This site posed a problem of mixed chemistry. On the target, Abortive infection protein-like C-terminal domain-containing protein from Micrococcales, mostly helical segments set small hydrophobic patches among acidic and basic side chains, so an antibody Fv had to cover nonpolar surface while accommodating the charges beside it. All structures here were predictions, and effects on binding were inferred from them, not measured.

Target sequence: MGNRCVGVLEALSAHVYDPAVHCPPGATVPPVDRTDIRIGAYIDQRLPGKSNEELRGLTKKASALSHKMKHSPKADRTTTGITADAVILLANILRRLEDG

Starting Fv: VH: DVQLQESGPSLVKPSQTLSLTCSVTGDSITRFGWSWIRKFPGNRLEYMGYVSFDGDSNYNPSLKSRISITRDTSKNQYYLDLNSVTTEDTATYYCANNRLDYWGQGTLVTVSA VL: DIVLTQSPATLSVTPGNSVSLSCRASQSVENNLHWYQQKSHESPRLLIKFGKYRMSGIPSRFSGSGSGTDFTLSINSVETEDFGMYFCQQKYDSNRTFGGGTKLEIK

Structure prediction before any mutation:
């Protein structure tokens, strides 16, 4: 039941990720469903430096949790709810970075 | 593809409010934020401000007392109101997304008595 | 606010020659500096984002370099369609600003 969250993250990832900016030369462009990798690269470029370490880490962990949970058929209701909340936070972080 | 189109009067008298509309097609205006920019005679560009994805606004401090940027999500439109205009507000006005990679074609507004 | 100073104000060039346009920020904008082209009667077009990343569809003769306070837009082998105004723009703070522009014209 994380399909709505997956769709949101894929749409946001597709909006913010640009292979010319975020894919190192010679590296393979991450698949569109690897939103955790795509968002991570965007965040590294957008939020560089030690002063952003906590926000980068929060964002990357929220992305990783969402990715992990879409492959977990035994997720309980509490964990699923927390993951949905993390996806909402991530979406708002990305929107604020694109606006600001 | 996202398309933006400015509309509104081409002539405004001093002391009146300049009011412009930007109509957005090809994306929802709630997904990200939207900007107003103007170009003066002499080719100087000025960033005027934006409305964010959640409806909050941010304005150029030089305009803060006179400017309002708002939106109507049901019409997929956002608006510029610039109060108390003078002839120095004569410019071509552009709407654009906040990344400034999609722009409207611009509308010339002349402020003249 | 962050002042962006572009130089030269006007640059005359014969097609086929290469040019460099300067943008200097009054304080560091890190990499959040972007280049626009505006031809007569057209809207501005984003050429280079984040100082060095060329937008899709922009010819490879355009390139950007720099970070912090000093940025350069280079055009290798200028073509006749390249004449017009060039602006830098920073998005480092919420009071976004444009440079004063460089006019690229035929010599």

Numbering ran sequentially along each chain rather than by an antibody scheme. Each candidate was compared with the parent, the best design up to that point.

Light-chain K49R, in the framework, was predicted to bind more tightly than the starting design. Lys49 had packed against target Asp18 and formed a salt bridge with it. Arginine kept the bridge and also lay against target Val21, so its longer, flatter side chain may have served both the acid and the hydrophobe. Elsewhere, heavy-chain Tyr50 gained a hydrogen bond to the backbone of target Asp99, while heavy-chain Arg99 stopped packing on target His15. This candidate became the parent.

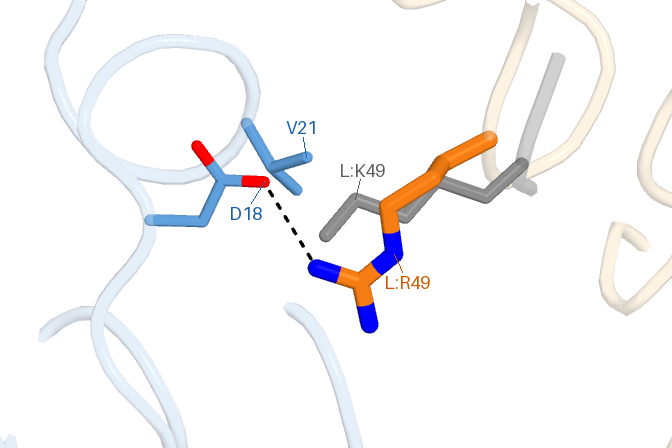
Light-chain K49R beside target Asp18 and Val21, with the old side chain in gray, the new one in orange and target residues in blue. Only one of the repeated predictions is pictured each time, with dashes for its possible hydrogen bonds; the text counts only contacts that most of the models share.

Heavy-chain R99L, in CDR-H3, scored far below the parent. Arg99 had hydrogen-bonded to the backbone of target His15, which a leucine side chain cannot do. The complex could not be modelled with confidence, so the loss of that donor was only a plausible cause.

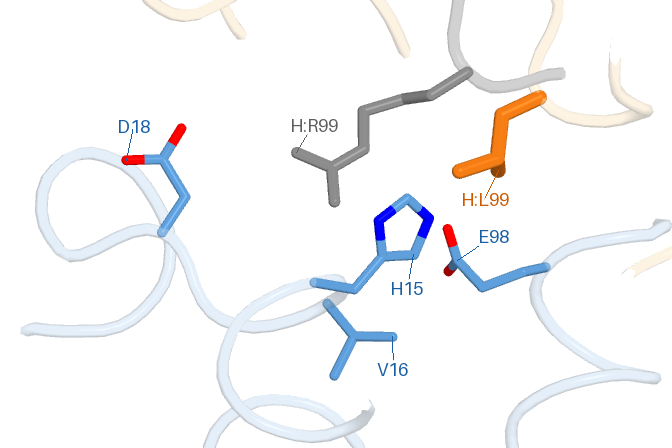
Heavy-chain R99L with target His15, Val16, Asp18 and Glu98.

With light-chain F50R, in CDR-L2, predicted binding was greatly diminished. Phe50 had rested on target Val21 and Gln45, and the arginine variant had no reliable placement. A flexible, charged side chain was probably a poor substitute for a ring covering that surface.

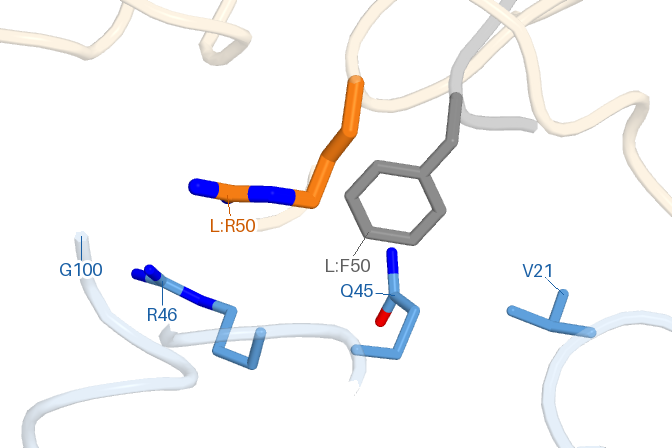
Light-chain F50R with target Val21, Gln45, Arg46 and Gly100.

Light-chain K91L, in CDR-L3, was expected to hurt binding severely. Lys91 had donated a hydrogen bond to the backbone of target Glu98. The variant's binding geometry was uncertain, but leucine would have removed both a donor and a positive charge beside the target's acidic C-terminal end.

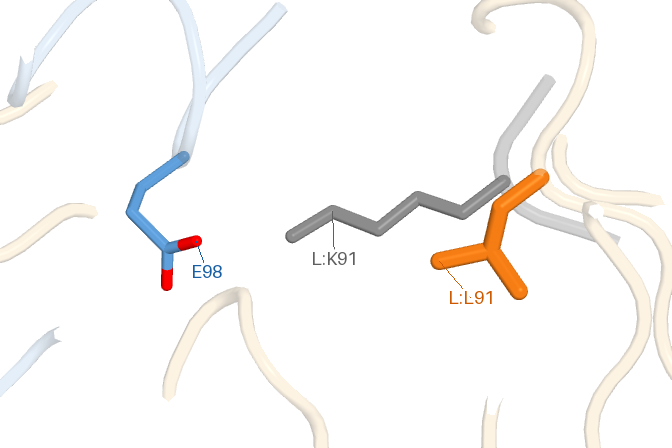
Light-chain K91L near target Glu98, with the variant laid onto the parent's pose.

Heavy-chain F32T, in CDR-H1, ranked lower than the parent. Phe32 had spanned two target helices, touching Leu12, His15 and Val16 on one and Arg95 and Glu98 on the other. Threonine reached only His15, and its new hydrogen bond there apparently did not repay the lost packing. Neighboring heavy-chain Arg31 also let go of target Leu12 and Arg95.

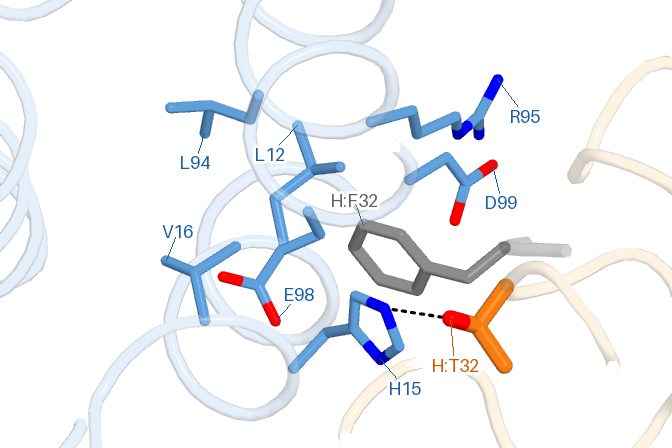
Heavy-chain F32T among target Leu12, His15, Val16, Leu94, Arg95, Glu98 and Asp99.

The candidate with heavy-chain G33R, also in CDR-H1, was predicted to bind more weakly. A salt bridge and packing with target Asp99 replaced the glycine's backbone hydrogen bond to that residue. However, heavy-chain Tyr50 and Ser52 lost contacts with the same aspartate, and heavy-chain Phe53 came off target Arg96. The charges matched, but the added bulk seemed to disturb a close fit.

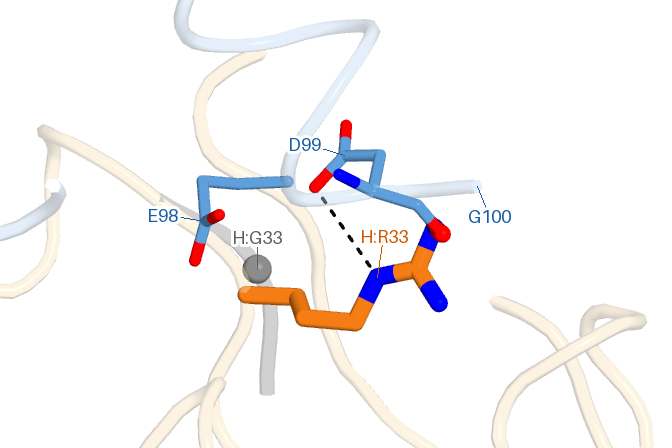
Heavy-chain G33R with target Glu98, Asp99 and Gly100.

Light-chain Y53T, in CDR-L2, scored below the parent. Tyr53 had covered target Ala20 and Val21; threonine kept Val21 and hydrogen-bonded to target Gln45, but left Ala20. Light-chain Arg49 gained a salt bridge to target Glu98 while approaching the like charge of target Arg46, and several heavy-chain contacts disappeared. The broad ring may have helped hold the whole Fv in register.

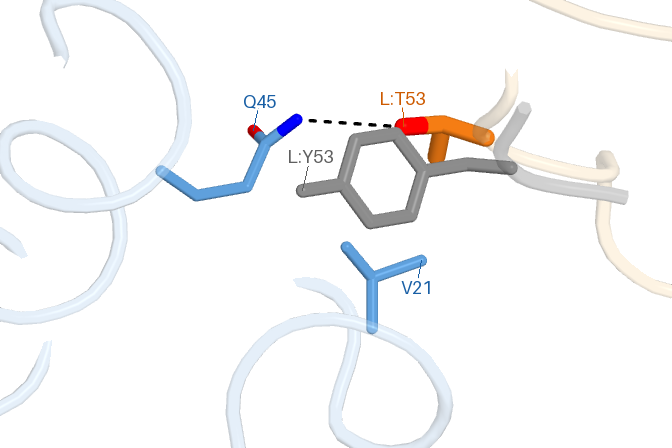
Light-chain Y53T with target Val21 and Gln45, with the parent laid onto the new pose.

Heavy-chain T30D, in CDR-H1, left predicted binding about the same. Threonine and aspartate each only grazed target Arg95, so the added negative charge found no salt bridge. The parent was retained.

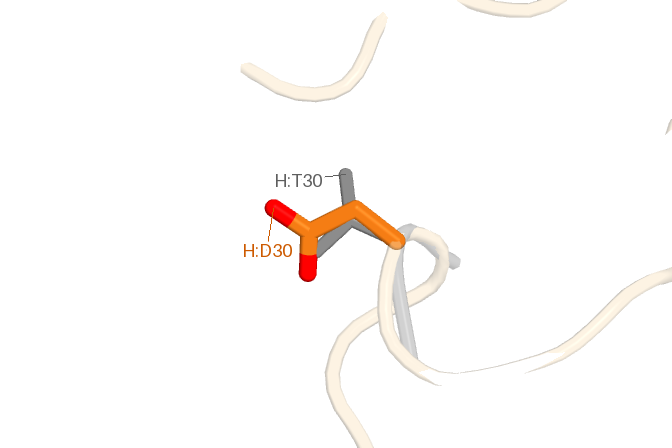
Heavy-chain T30D, with no target residue close enough to be drawn.

Heavy-chain F32M was predicted to diminish binding. Of the target residues that Phe32 had touched, methionine kept only His15, and heavy-chain Arg31 again lost its hold on target Leu12 and Arg95. Together with the threonine result, this suggested that hydrophobicity alone was insufficient and that the ring's breadth and rigidity mattered.

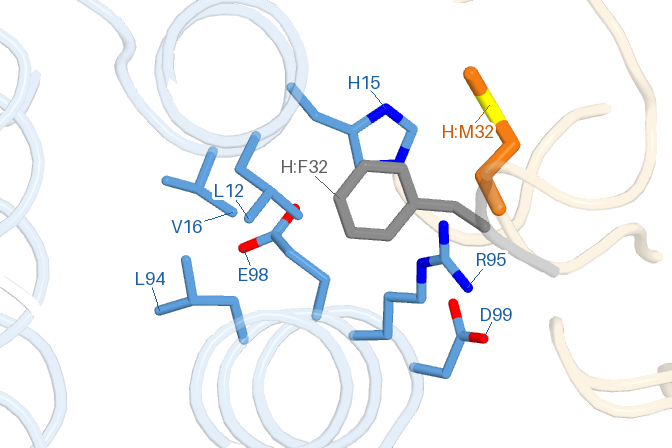
Heavy-chain F32M among target Leu12, His15, Val16, Leu94, Arg95, Glu98 and Asp99.

Heavy-chain R31Y, in CDR-H1, ranked higher than the parent. Both residues packed on target Ala11 and Leu12 and made a backbone hydrogen bond to target Arg95, so the contacts alone did not explain the gain. An aromatic ring may simply have suited this nonpolar patch better than a charged side chain. The mutation was carried forward alongside light-chain K49R.

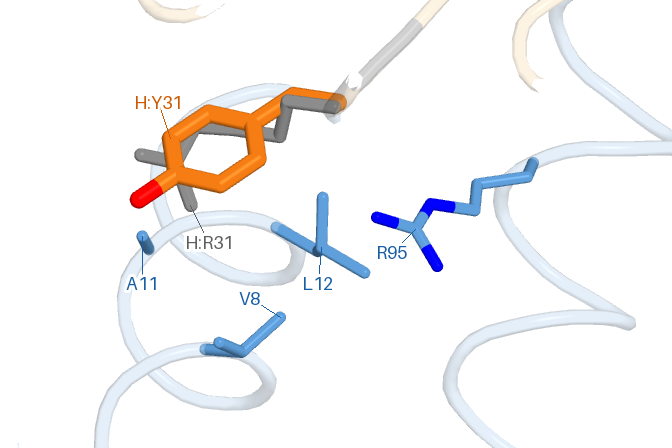
Heavy-chain R31Y with target Val8, Ala11, Leu12 and Arg95.

Heavy-chain S52R, in CDR-H2, was predicted to boost binding. Ser52 had hydrogen-bonded to target Asp99, and arginine bonded to that residue's backbone. Light-chain Lys91 gained a salt bridge to target Glu98, light-chain Arg96 moved its hydrogen bond from the target Asp99 backbone to that of Glu98, and heavy-chain Phe32 reached target Leu94, although heavy-chain Phe53 left target Arg96. A long cationic donor plausibly suited the acidic helix end, with its exposed carbonyls. This candidate became the parent.

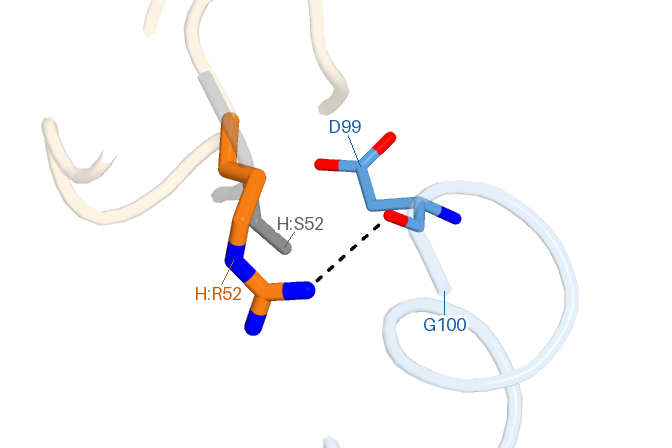
Heavy-chain S52R with target Asp99 and Gly100.

Heavy-chain R99K ranked level with the parent and was not adopted. Lysine preserved the hydrogen bond to the backbone of target His15 but gave up the packing and salt bridge that Arg99 by then made with target Asp18. Set against the leucine result, this suggested that a positively charged donor for the backbone mattered more than that bridge.

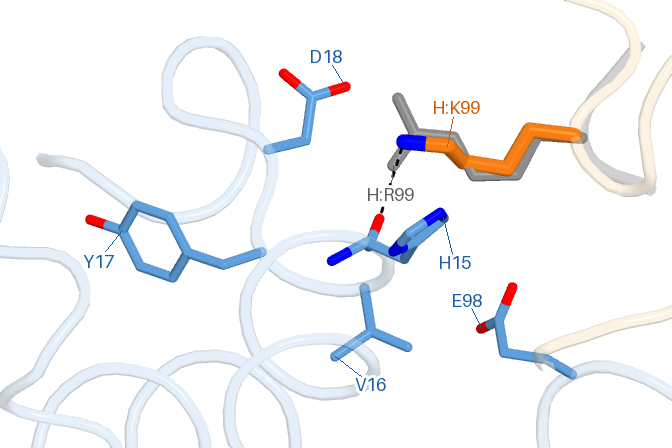
Heavy-chain R99K with target His15, Val16, Tyr17, Asp18 and Glu98.

For heavy-chain S57A, in CDR-H2, no real change in binding was predicted. Neither residue made a lasting contact with the target, so removing the hydroxyl had little to disturb. Serine stayed.

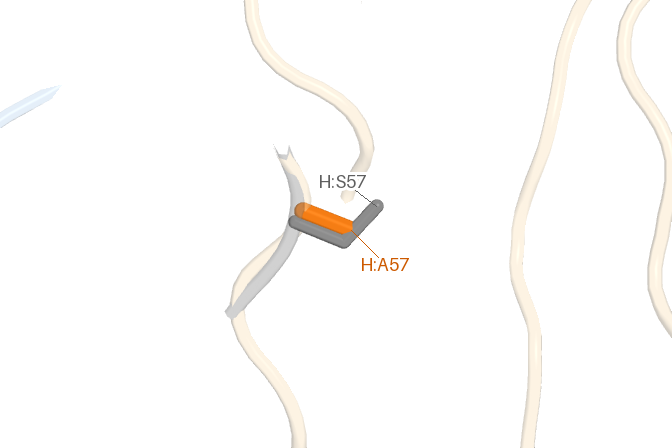
Heavy-chain S57A, with no target residue near enough to be drawn.

Light-chain R54L, in CDR-L2, scored about even with the parent and was set aside. Arginine and leucine both merely brushed target Ala20, probably too lightly for charge or hydrophobicity to count.

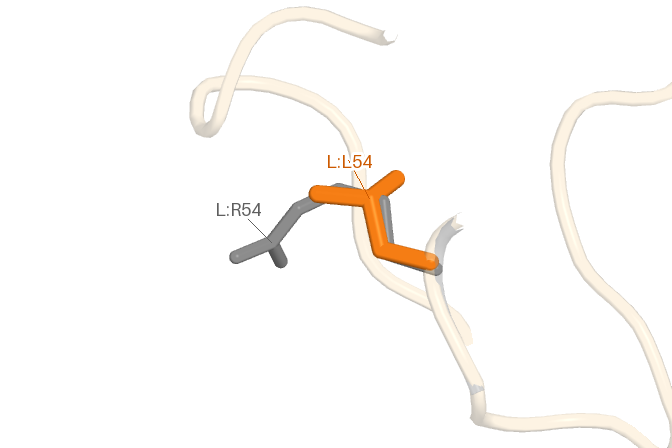
Light-chain R54L, with no target residue within drawing range.

Heavy-chain Y31R, a return to the original residue, was predicted to bind more weakly. Tyr31 in this parent lay across target Ala11, Leu12 and His15. Arginine kept the backbone hydrogen bond to target Arg95 but packed only on Ala11, and heavy-chain Phe32 lost target Leu94. The preference for tyrosine thus held in a second background, consistent with better coverage of the helix face.

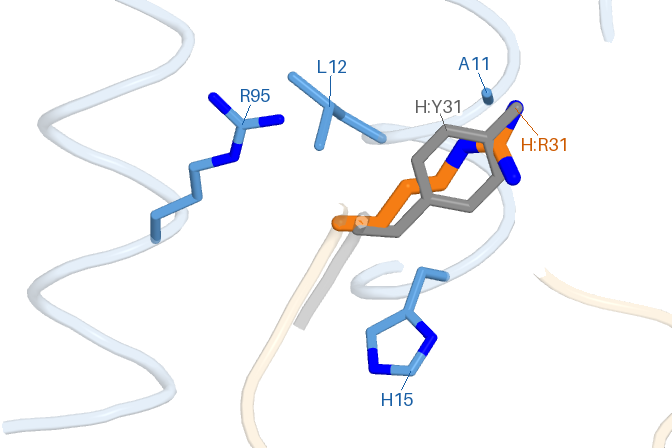
Heavy-chain Y31R with target Ala11, Leu12, His15 and Arg95.

Heavy-chain T30D, tried on the updated parent, was expected neither to help nor to hurt. Position 30 now hydrogen-bonded to target Arg95 through its own backbone, which either residue could supply. Threonine stayed.

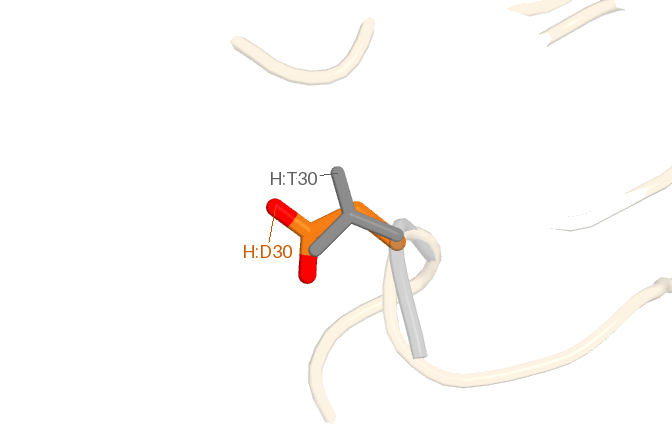
Heavy-chain T30D in the updated parent, with no target residue close enough to be drawn.

Light-chain S94I, in CDR-L3, made no appreciable difference to predicted binding and was not kept. Serine and isoleucine each only skimmed target Gly100, which offered little surface for a larger hydrophobe. Heavy-chain Arg52 gained a hydrogen bond to that glycine's backbone without evident benefit.

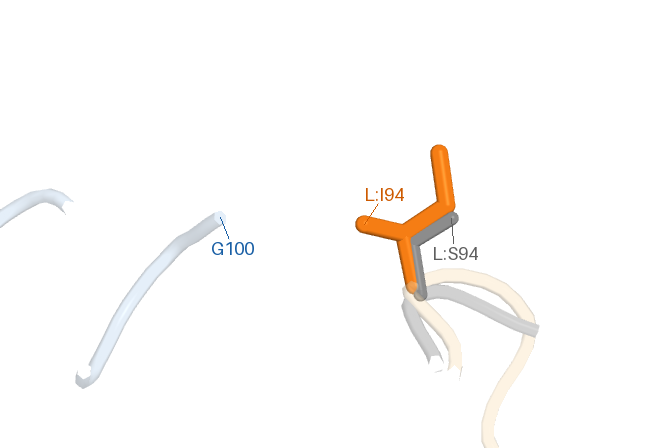
Light-chain S94I near target Gly100.

Light-chain F50E ranked lower than the parent. Glutamate traded the ring's packing on target Val21 and Gln45 for a hydrogen bond to Gln45. Heavy-chain Arg99 also lost its salt bridge to target Asp18, and heavy-chain Tyr31 shifted from target His15 toward Val8. Since both charges had fared worse than phenylalanine at position 50, nonpolar coverage seemed to be the requirement.

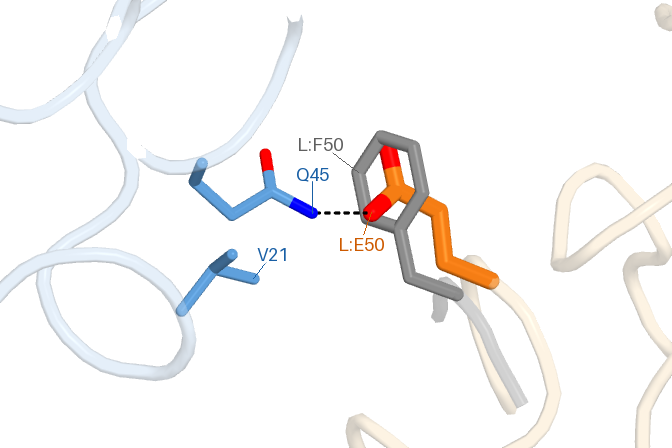
Light-chain F50E with target Val21 and Gln45.

The best design overall carried light-chain K49R with heavy-chain R31Y and S52R. It ranked far higher than the starting Fv, and its interface was predicted with confidence.

Final Fv: VH: DVQLQESGPSLVKPSQTLSLTCSVTGDSITYFGWSWIRKFPGNRLEYMGYVRFDGDSNYNPSLKSRISITRDTSKNQYYLDLNSVTTEDTATYYCANNRLDYWGQGTLVTVSA VL: DIVLTQSPATLSVTPGNSVSLSCRASQSVENNLHWYQQKSHESPRLLIRFGKYRMSGIPSRFSGSGSGTDFTLSINSVETEDFGMYFCQQKYDSNRTFGGGTKLEIK

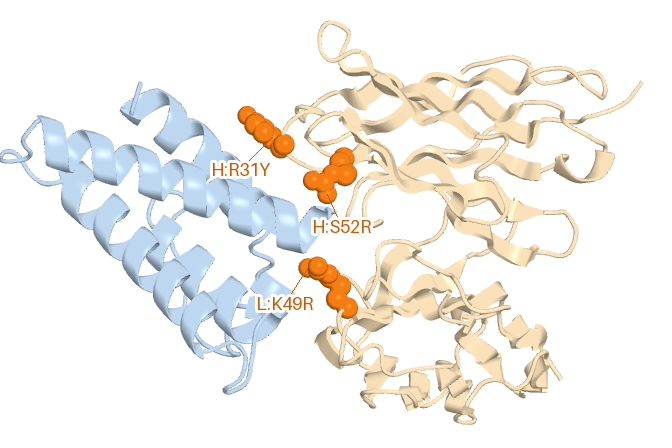
The final complex, with the target in pale blue, the binder in pale orange and the side chains that differ from the start as orange spheres.

Overall, the predictions favored aromatic rings on the target's hydrophobic patches. Heavy-chain Tyr31 and Phe32 covered the surface around target Ala11, Leu12, His15 and Val16, with Phe32 extending to the target's Leu94 helix. Light-chain Phe50 and Tyr53 together covered target Ala20, Val21 and Gln45.

Around the acidic residues and exposed backbone, the predictions favored long, positively charged donors: light-chain Arg49 at target Asp18, heavy-chain Arg99 or Lys99 at the backbone of target His15, light-chain Lys91 at target Glu98, and heavy-chain Arg52 at target Asp99. Heavy-chain position 33 did better as glycine, bonding through its backbone.

The changes to avoid were replacing those rings with smaller, flexible or charged side chains, putting leucine at heavy-chain 99 or light-chain 91, and crowding heavy-chain 33, even for a salt bridge. The substitutions tried at heavy-chain 30 and 57 and light-chain 54 and 94, whose side chains had little to engage, left predicted binding essentially unchanged.